Side-chain replacements in a nanobody against the DUSP6 rhodanese domain

The nanobody covered a mixed surface on the rhodanese domain of human dual specificity protein phosphatase 6 (DUSP6): an exposed strand, a neighboring hydrophobic patch, and loops bearing charged residues.

Target sequence: GNERLLLMDCRPQELYESSHIESAINVAIPGIMLRRLQKGNLPVRALFTRGEDRDRFTRRCGTDTVVLYDESSSDWNENTGGESVLGLLLKKLKDEGCRAFYLEGGFSKFQAEFSLHCE

Starting nanobody: QVQLVESGGGLVQAGGSLRLSCAASGRTSNILPIAWFRRAPGKEREFVAAIRLSDGRTYYTDSVKGRFTISRDHAKNTVSLQMNSLRPEDTAVYYCAALFLDEESGKVGLSWGQGTRVTVSA

Modelled complex:
């Protein structure tokens, strides 16, 4: 079979809708849910606003490698990343047993090299 | 240190064919060859072809559509580029690009091979 990567775009919905990596699902976190995520009270599956994306995540998160991206982050580390949307999501995904990574340089760097892969 | 190794380049007459291959050395769930770029003399590196790992969808720059075919062998962890109907303007150094998943930092980035030269004579 093919290598399976699940791309998750954690930018605000407006940026995702403007342009995003093809096949990425959006996980834009409202501020009220951000506090619940910080406290560990909210599973990642609860963060999706679209049922199709939640279902896709639920089917794949245990078997695929999850790759998160934001607009431009290049230097997240676990000691300081818990306050950013990207960092909180990475930590939560790892805590839930997912193999999770983030895209160096975010959407901006990816788009510069692979613009044909963006929609 | 894992390396990407391109092969299959050479000199060919216009209209001919070549097959490029790119392999990651070592055990490599963390390095995944996915694309070819090229640099022609006096020009910047440009995208040629890529394959999306999740479903195998392929992407090509317009000038090579219908002539080049990218493929990936999951078992061997290789990416290949079949180049048919070659033209002098395809002359370039062709570079393999791979996703590198760094377990220590949690980053995904691009890793590049050293390139293989393709020369297409008139």
């Amino acid at each position: 079979g093919n290598e399976r990567l699940l791309l998750m775009d954690c930018r605000p919905q407006e940026l995702y809708e403007s342009s995003h990596i093809e096949s990425a699902i959006n996980v834009a976190i409202p501020g009220i849910m951000l506090r619940r995520l910080q406290k560990g009270n909210l599973p990642v599956r609860a963060l999706f606003t679209r049922g199709e994306d939640r279902d896709r995540f639920t089917r794949r998160c245990g078997t695929d490698t999850v790759v998160l991206y934001d607009e431009s982050s290049s230097d997240w580390n676990e000691n300081t990343g818990g306050e950013s949307v990207l960092g909180l999501l990475l930590k939560k995904l790892k805590d839930e047993g997912c193999r999770a990574f983030y895209l160096e340089g975010g959407f901006s760097k990816f788009q510069a090299e692979f613009s044909l892969h963006c929609e | 240190q894992v390396q990407l190794v391109e092969s299959g380049g050479g000199l060919v007459q216009a209209g001919g064919s070549l097959r490029l291959s790119c392999a990651a050395s070592g055990r490599t769930s963390n390095i995944l060859p996915i694309a070819w770029f090229r640099r022609a003399p006096g020009k910047e590196r440009e995208f040629v072809a890529a394959i999306r790992l999740s479903d195998g969808r392929t992407y090509y720059t317009d000038s090579v559509k219908g002539r080049f075919t990218i493929s990936r062998d999951h078992a061997k962890n290789t990416v290949s580029l079949q180049m048919n109907s070659l033209r002098p303007e395809d002359t370039a150094v062709y570079y393999c690009a791979a996703l590198f998943l760094d377990e220590e930092s949690g980053k995904v980035g691009l890793s590049w091979g050293q390139g293989t030269r393709v020369t297409v004579s008139a």

All structures and binding outcomes here were predicted by computer, not measured. Numbering is sequential along each chain, without an antibody scheme.

At the start, binder Gly106 and Val108 in CDR3 paired with the target backbone around Tyr102. Framework Phe37 and Phe47 covered target Phe114, while CDR2 engaged target Glu22. Each mutant was made from the best nanobody so far, called the baseline, and compared with it.

1. Leu110Ile altered a CDR3 residue lying against target Glu113 and Phe114. The predicted effect was neutral, and the baseline stayed. Isoleucine reached only Phe114, which gained binder Ile34 as a neighbor and lost Phe47, suggesting an even trade in hydrophobic packing.

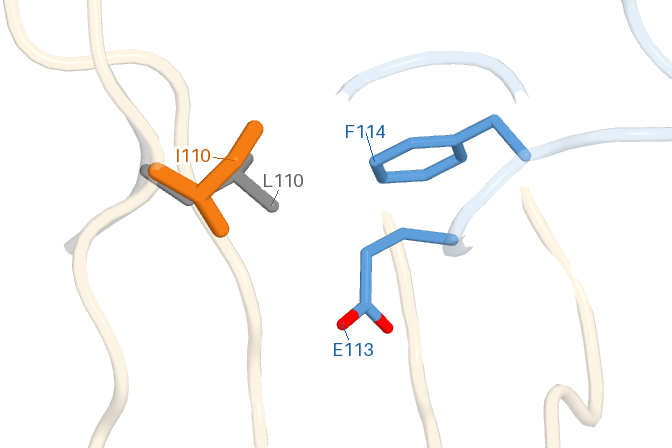
Leu110Ile beside target Glu113 and Phe114, with the old side chain gray, the new one orange and target residues blue. Each close-up shows one of several predicted models, with close polar atoms joined by dashes; only those that persist from model to model count as bonds in the text.

2. Asp102Ile removed a CDR3 charge that only grazed target Phe101. The mutant ranked slightly worse and was dropped. Isoleucine added no packing, and binder Lys107 lost its bonds to target Ser74 and Asp75, perhaps through a small adjustment of the loop.

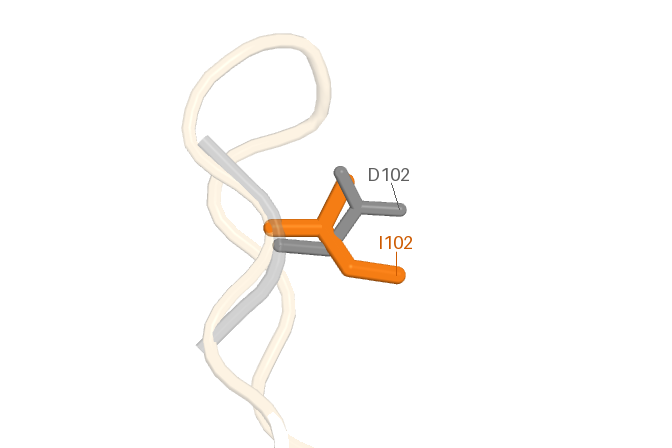
Asp102Ile, with no target residue close enough to draw.

3. Arg57Lys+Gly106Asn+Gly109Pro changed CDR2 and CDR3. Arg57 had formed a salt bridge with target Glu22, Gly106 had bonded to the backbone of target Tyr102, and Gly109 had brushed target Glu104. The combination was predicted to diminish binding and was set aside. The nanobody adopted a different pose in which none of the new residues held a steady contact. No single replacement could be blamed.

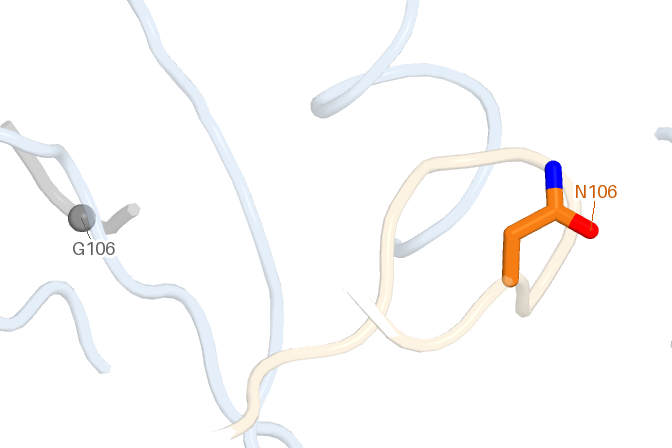
Gly106Asn, with the old binder laid onto the new pose and no target residue near enough to draw.

4. Ser54Asp placed a charge in CDR2, where serine skimmed target Arg4 and Leu5. The ranking hardly moved, so serine stayed. Aspartate sat loosely by target Glu3, Arg4 and Leu5 without forming a salt bridge; the nearby glutamate may have offset any attraction to the arginine.

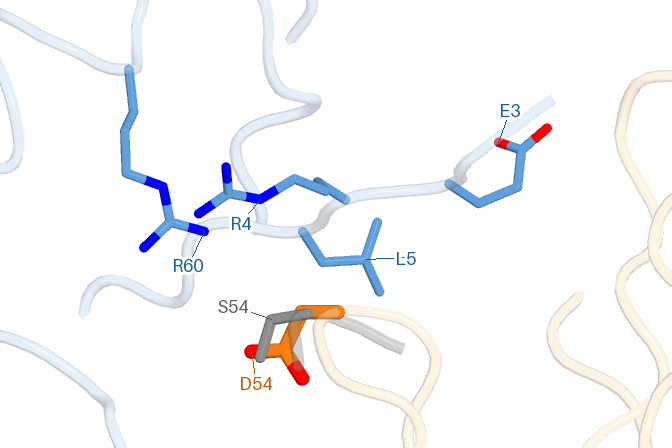
Ser54Asp near target Glu3, Arg4, Leu5 and Arg60.

5. Gly106Glu added a side chain where CDR3 paired with the backbone of target Tyr102. Predicted binding was about the same, and the baseline held. Glutamate preserved the pairing and formed a salt bridge with target Lys94. Hydrogen bonds to target Arg99 and Ser74 disappeared elsewhere, possibly cancelling the benefit.

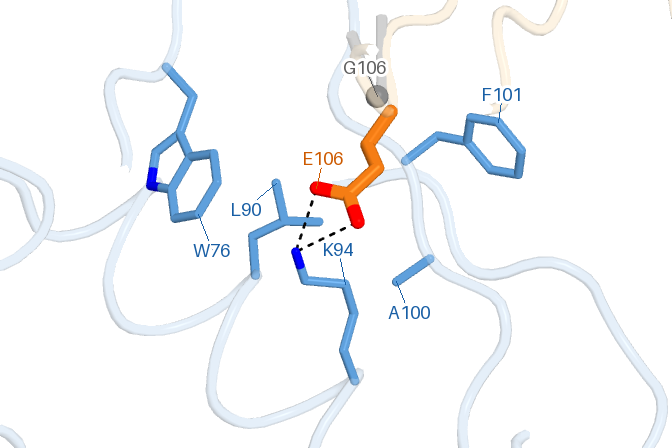
Gly106Glu among target Trp76, Leu90, Lys94, Ala100 and Phe101.

6. Asp102Met replaced the CDR3 aspartate at the fringe of target Phe101. This mutant ranked level with the baseline and was not kept. Methionine remained as peripheral as isoleucine had, suggesting that a hydrophobic side chain had little to grip here.

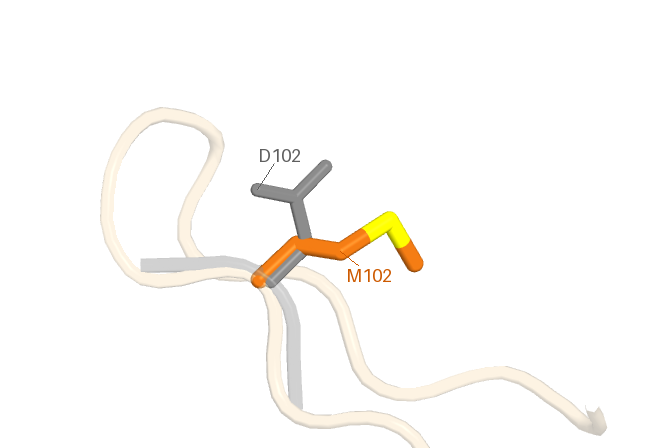
Asp102Met, with no target residue within drawing distance.

7. Ser54Asn put a neutral amide in place of the CDR2 serine that lightly touched target Arg4 and Leu5. It was predicted to boost binding and became the baseline. Asparagine rested against Arg4 and hydrogen-bonded to the Leu5 backbone. Unlike aspartate, it can donate a side-chain hydrogen bond, and it reaches farther than serine, which may explain its advantage.

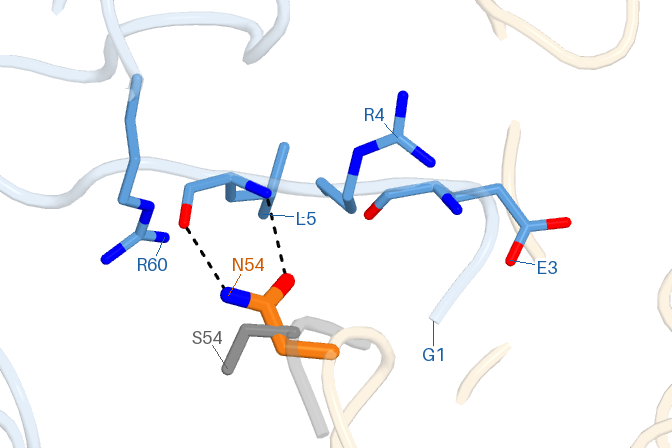
Ser54Asn near target Gly1, Glu3, Arg4, Leu5 and Arg60.

8. Gly109Pro, now alone, replaced the CDR3 glycine that brushed target Glu104. The predicted effect was negative, and glycine stayed. Proline leaned on Glu104, but binder Phe37 and Phe47 both lost target Phe114. In this setting, a stiffer loop may have cost more in aromatic packing than it gained elsewhere.

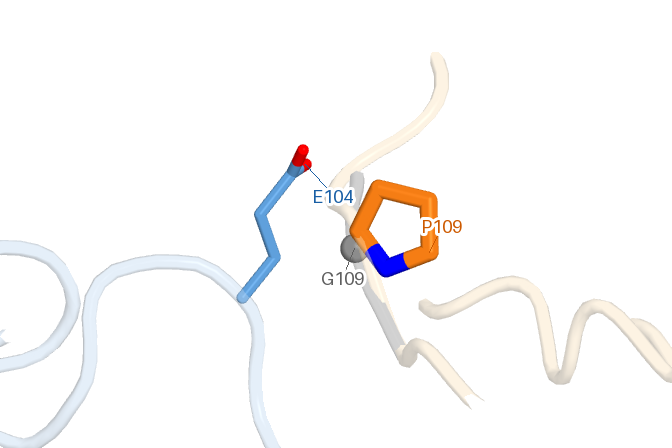
Gly109Pro beside target Glu104.

9. Gly106Ile introduced a branched hydrophobic residue at the CDR3 backbone link to target Tyr102. The mutant ranked far worse and was discarded. Isoleucine kept the link and contacted target Trp76, Leu90 and Tyr102, but the pose shifted, separating binder Arg45 from target Glu113 and binder Phe47 from target Phe114. Since glutamate had been tolerated, branching next to the backbone was a likelier cause than size alone.

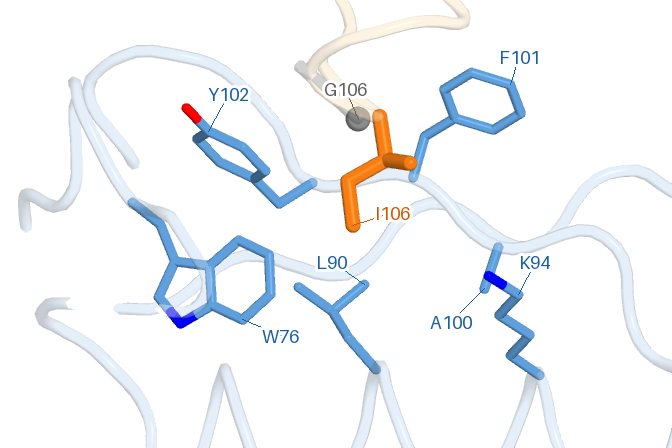
Gly106Ile among target Trp76, Leu90, Lys94 and Tyr102.

10. Pro33Glu changed a CDR1 residue with no stable hold on the target. The predicted effect was positive, and Glu33 joined Asn54 in the baseline. Glutamate lay against target His117 and hydrogen-bonded to it, plausibly giving the imidazole ring a suitable polar partner. Other contacts rearranged too: binder Phe37 reached target Glu113, while Asn54 left target Arg4 and Leu5 for the Glu3 backbone.

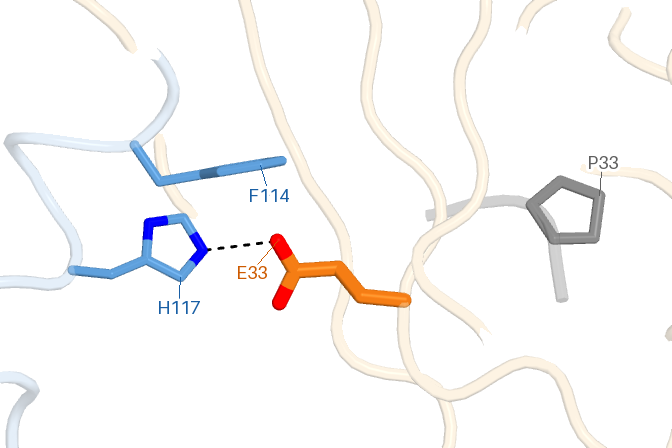
Pro33Glu near target Phe114 and His117, with the old binder laid onto the new pose.

11. Ala50Glu enlarged a CDR2 residue in faint contact with the same target His117. It was predicted to diminish binding sharply and was rejected. No reliable pose emerged, so contacts could not explain the result. A long acidic side chain may have been crowded here, or repelled by binder Glu33.

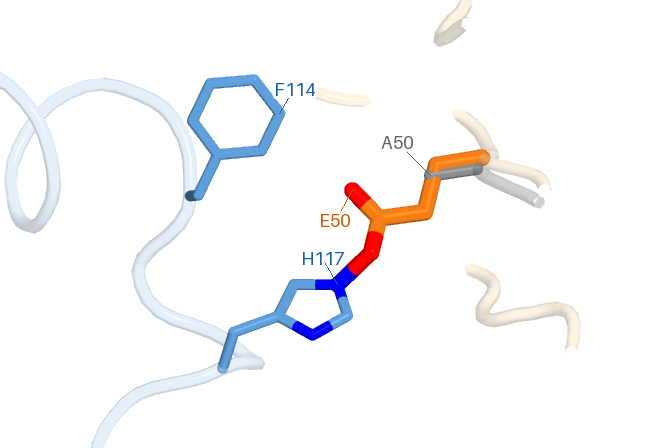
Ala50Glu near target Phe114 and His117.

12. Leu53Met+Asn54Ser+Thr58Leu altered CDR2. Leu53 had grazed target Asn2, Asn54 had touched that residue and bonded to the target Glu3 backbone, and Thr58 had lacked a steady partner. Predicted binding was essentially unchanged, leaving the baseline in place. Methionine and serine made only glancing contacts, and leucine no lasting one, hinting that the Asn54 bond had become dispensable.

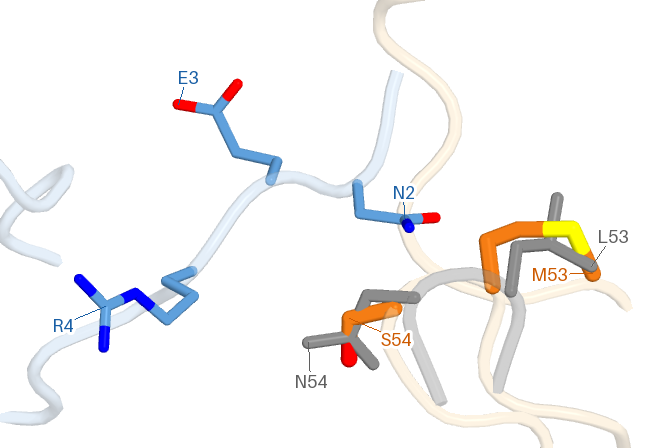
Asn54Ser+Leu53Met near target Asn2, Glu3 and Arg4.

13. Asn54Ser+Arg57Lys+Gly109Pro replaced the asparagine at target Asn2 and Glu3, the arginine paired with target Glu22, and the glycine near target Glu104. The mutant ranked slightly better, and all three replacements entered the baseline. Serine sat loosely, lysine maintained the salt bridge, and proline rested on Glu104. None could be credited alone, although proline's earlier setback suggested that its effect depended on the surrounding sequence.

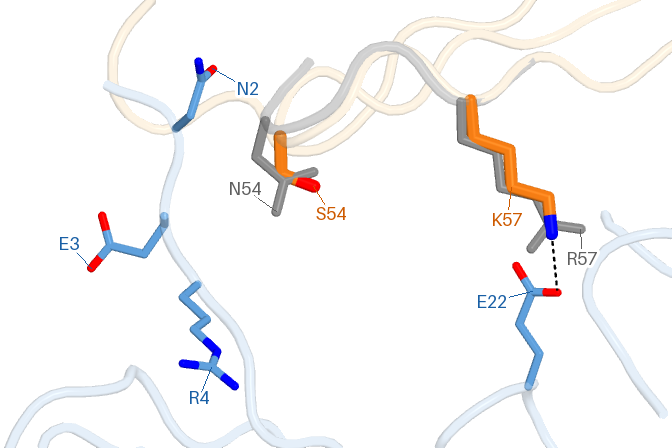
Asn54Ser+Arg57Lys with target Asn2, Glu3, Arg4 and Glu22.

14. Ser29Gln+Arg52Tyr+Lys107Arg spanned all three CDRs. Ser29 had skimmed target Gly1, Arg52 had formed a salt bridge with target Glu22, and Lys107 had engaged target Ser74, Asp75, Tyr102 and Glu104. The predicted effect was negligible, and none was retained. Glutamine stayed peripheral, tyrosine traded Glu22 for packing against target His117, and arginine held only Tyr102 and Glu104. Gains and losses apparently balanced.

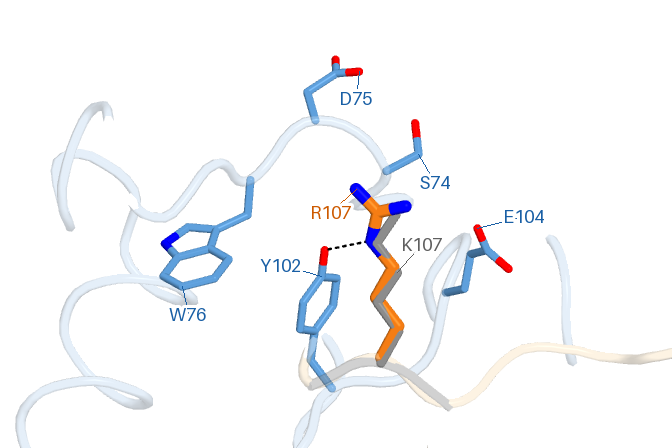
Lys107Arg among target Ser74, Asp75, Trp76, Tyr102 and Glu104.

15. Leu99Tyr enlarged a CDR3 residue that scarcely reached target Phe110. It ranked alongside the baseline, which stayed. The ring nestled against target Leu103, Phe110 and Phe114, while binder Tyr59 lost target Leu116. That loss, or the cost of burying a hydroxyl group, may have offset the added packing.

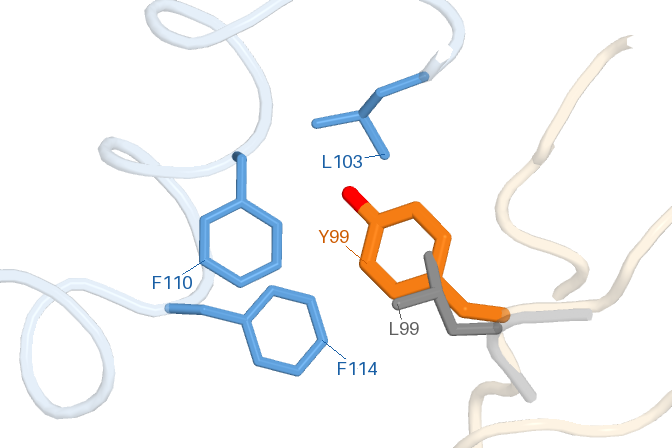
Leu99Tyr beside target Leu103, Phe110 and Phe114.

16. Leu53Trp+Ser105Arg+Gly106Asn changed a CDR2 leucine grazing target Asn2, a CDR3 serine without a steady partner, and the glycine paired with target Tyr102. Predicted binding changed little, and the baseline stood. Tryptophan and arginine hardly engaged the target. Asparagine kept the backbone pairing and hydrogen-bonded to target Lys94, suggesting again that position 106 could accommodate some polar side chains.

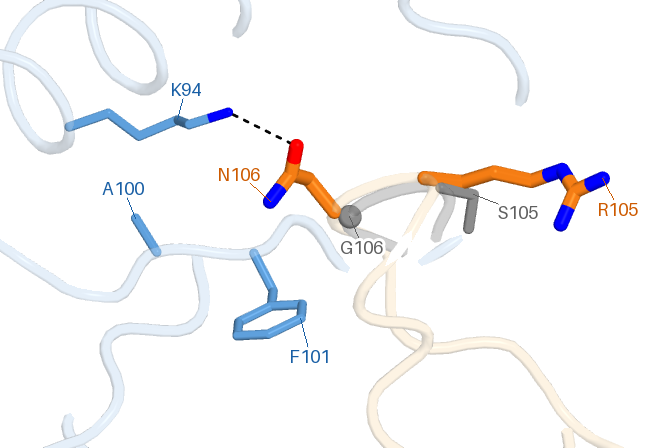
Gly106Asn+Ser105Arg near target Lys94, Ala100 and Phe101.

The best design overall was mutant 13, which ranked far better than the start and had a confidently predicted interface. It carried Pro33Glu+Arg57Lys+Gly109Pro, with position 54 back at serine.

Final nanobody: QVQLVESGGGLVQAGGSLRLSCAASGRTSNILEIAWFRRAPGKEREFVAAIRLSDGKTYYTDSVKGRFTISRDHAKNTVSLQMNSLRPEDTAVYYCAALFLDEESGKVPLSWGQGTRVTVSA

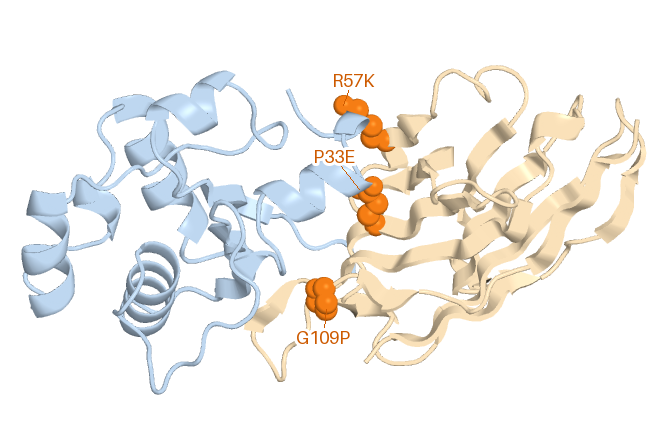
The whole final complex, with the target pale blue, the binder pale orange and side chains that differ from the start as orange spheres.

For this target, the predictions favored a CDR3 whose backbone at positions 106 and 108 paired with target Tyr102 and Glu104. Binder Leu101 and Val108 supplied hydrophobic packing along the strands, while Phe37, Phe47 and Leu110 covered target Phe114. Complementary charges surrounded this core: binder Arg45 met target Glu113, basic residues at 52 and 57 met target Glu22, binder Glu103 met target Arg99, and binder Lys107 met target Asp75 and Glu104. Glutamate at binder position 33, facing target His117, was the only retained replacement with a predicted benefit shown on its own.

The predictions disfavored glutamate in place of the small binder Ala50 and branched isoleucine at 106, while the value of Asn54 and Pro109 appeared to depend on context. Extra contacts did not reliably raise the ranking, and the favored designs kept the framework's aromatic residues seated on target Phe114.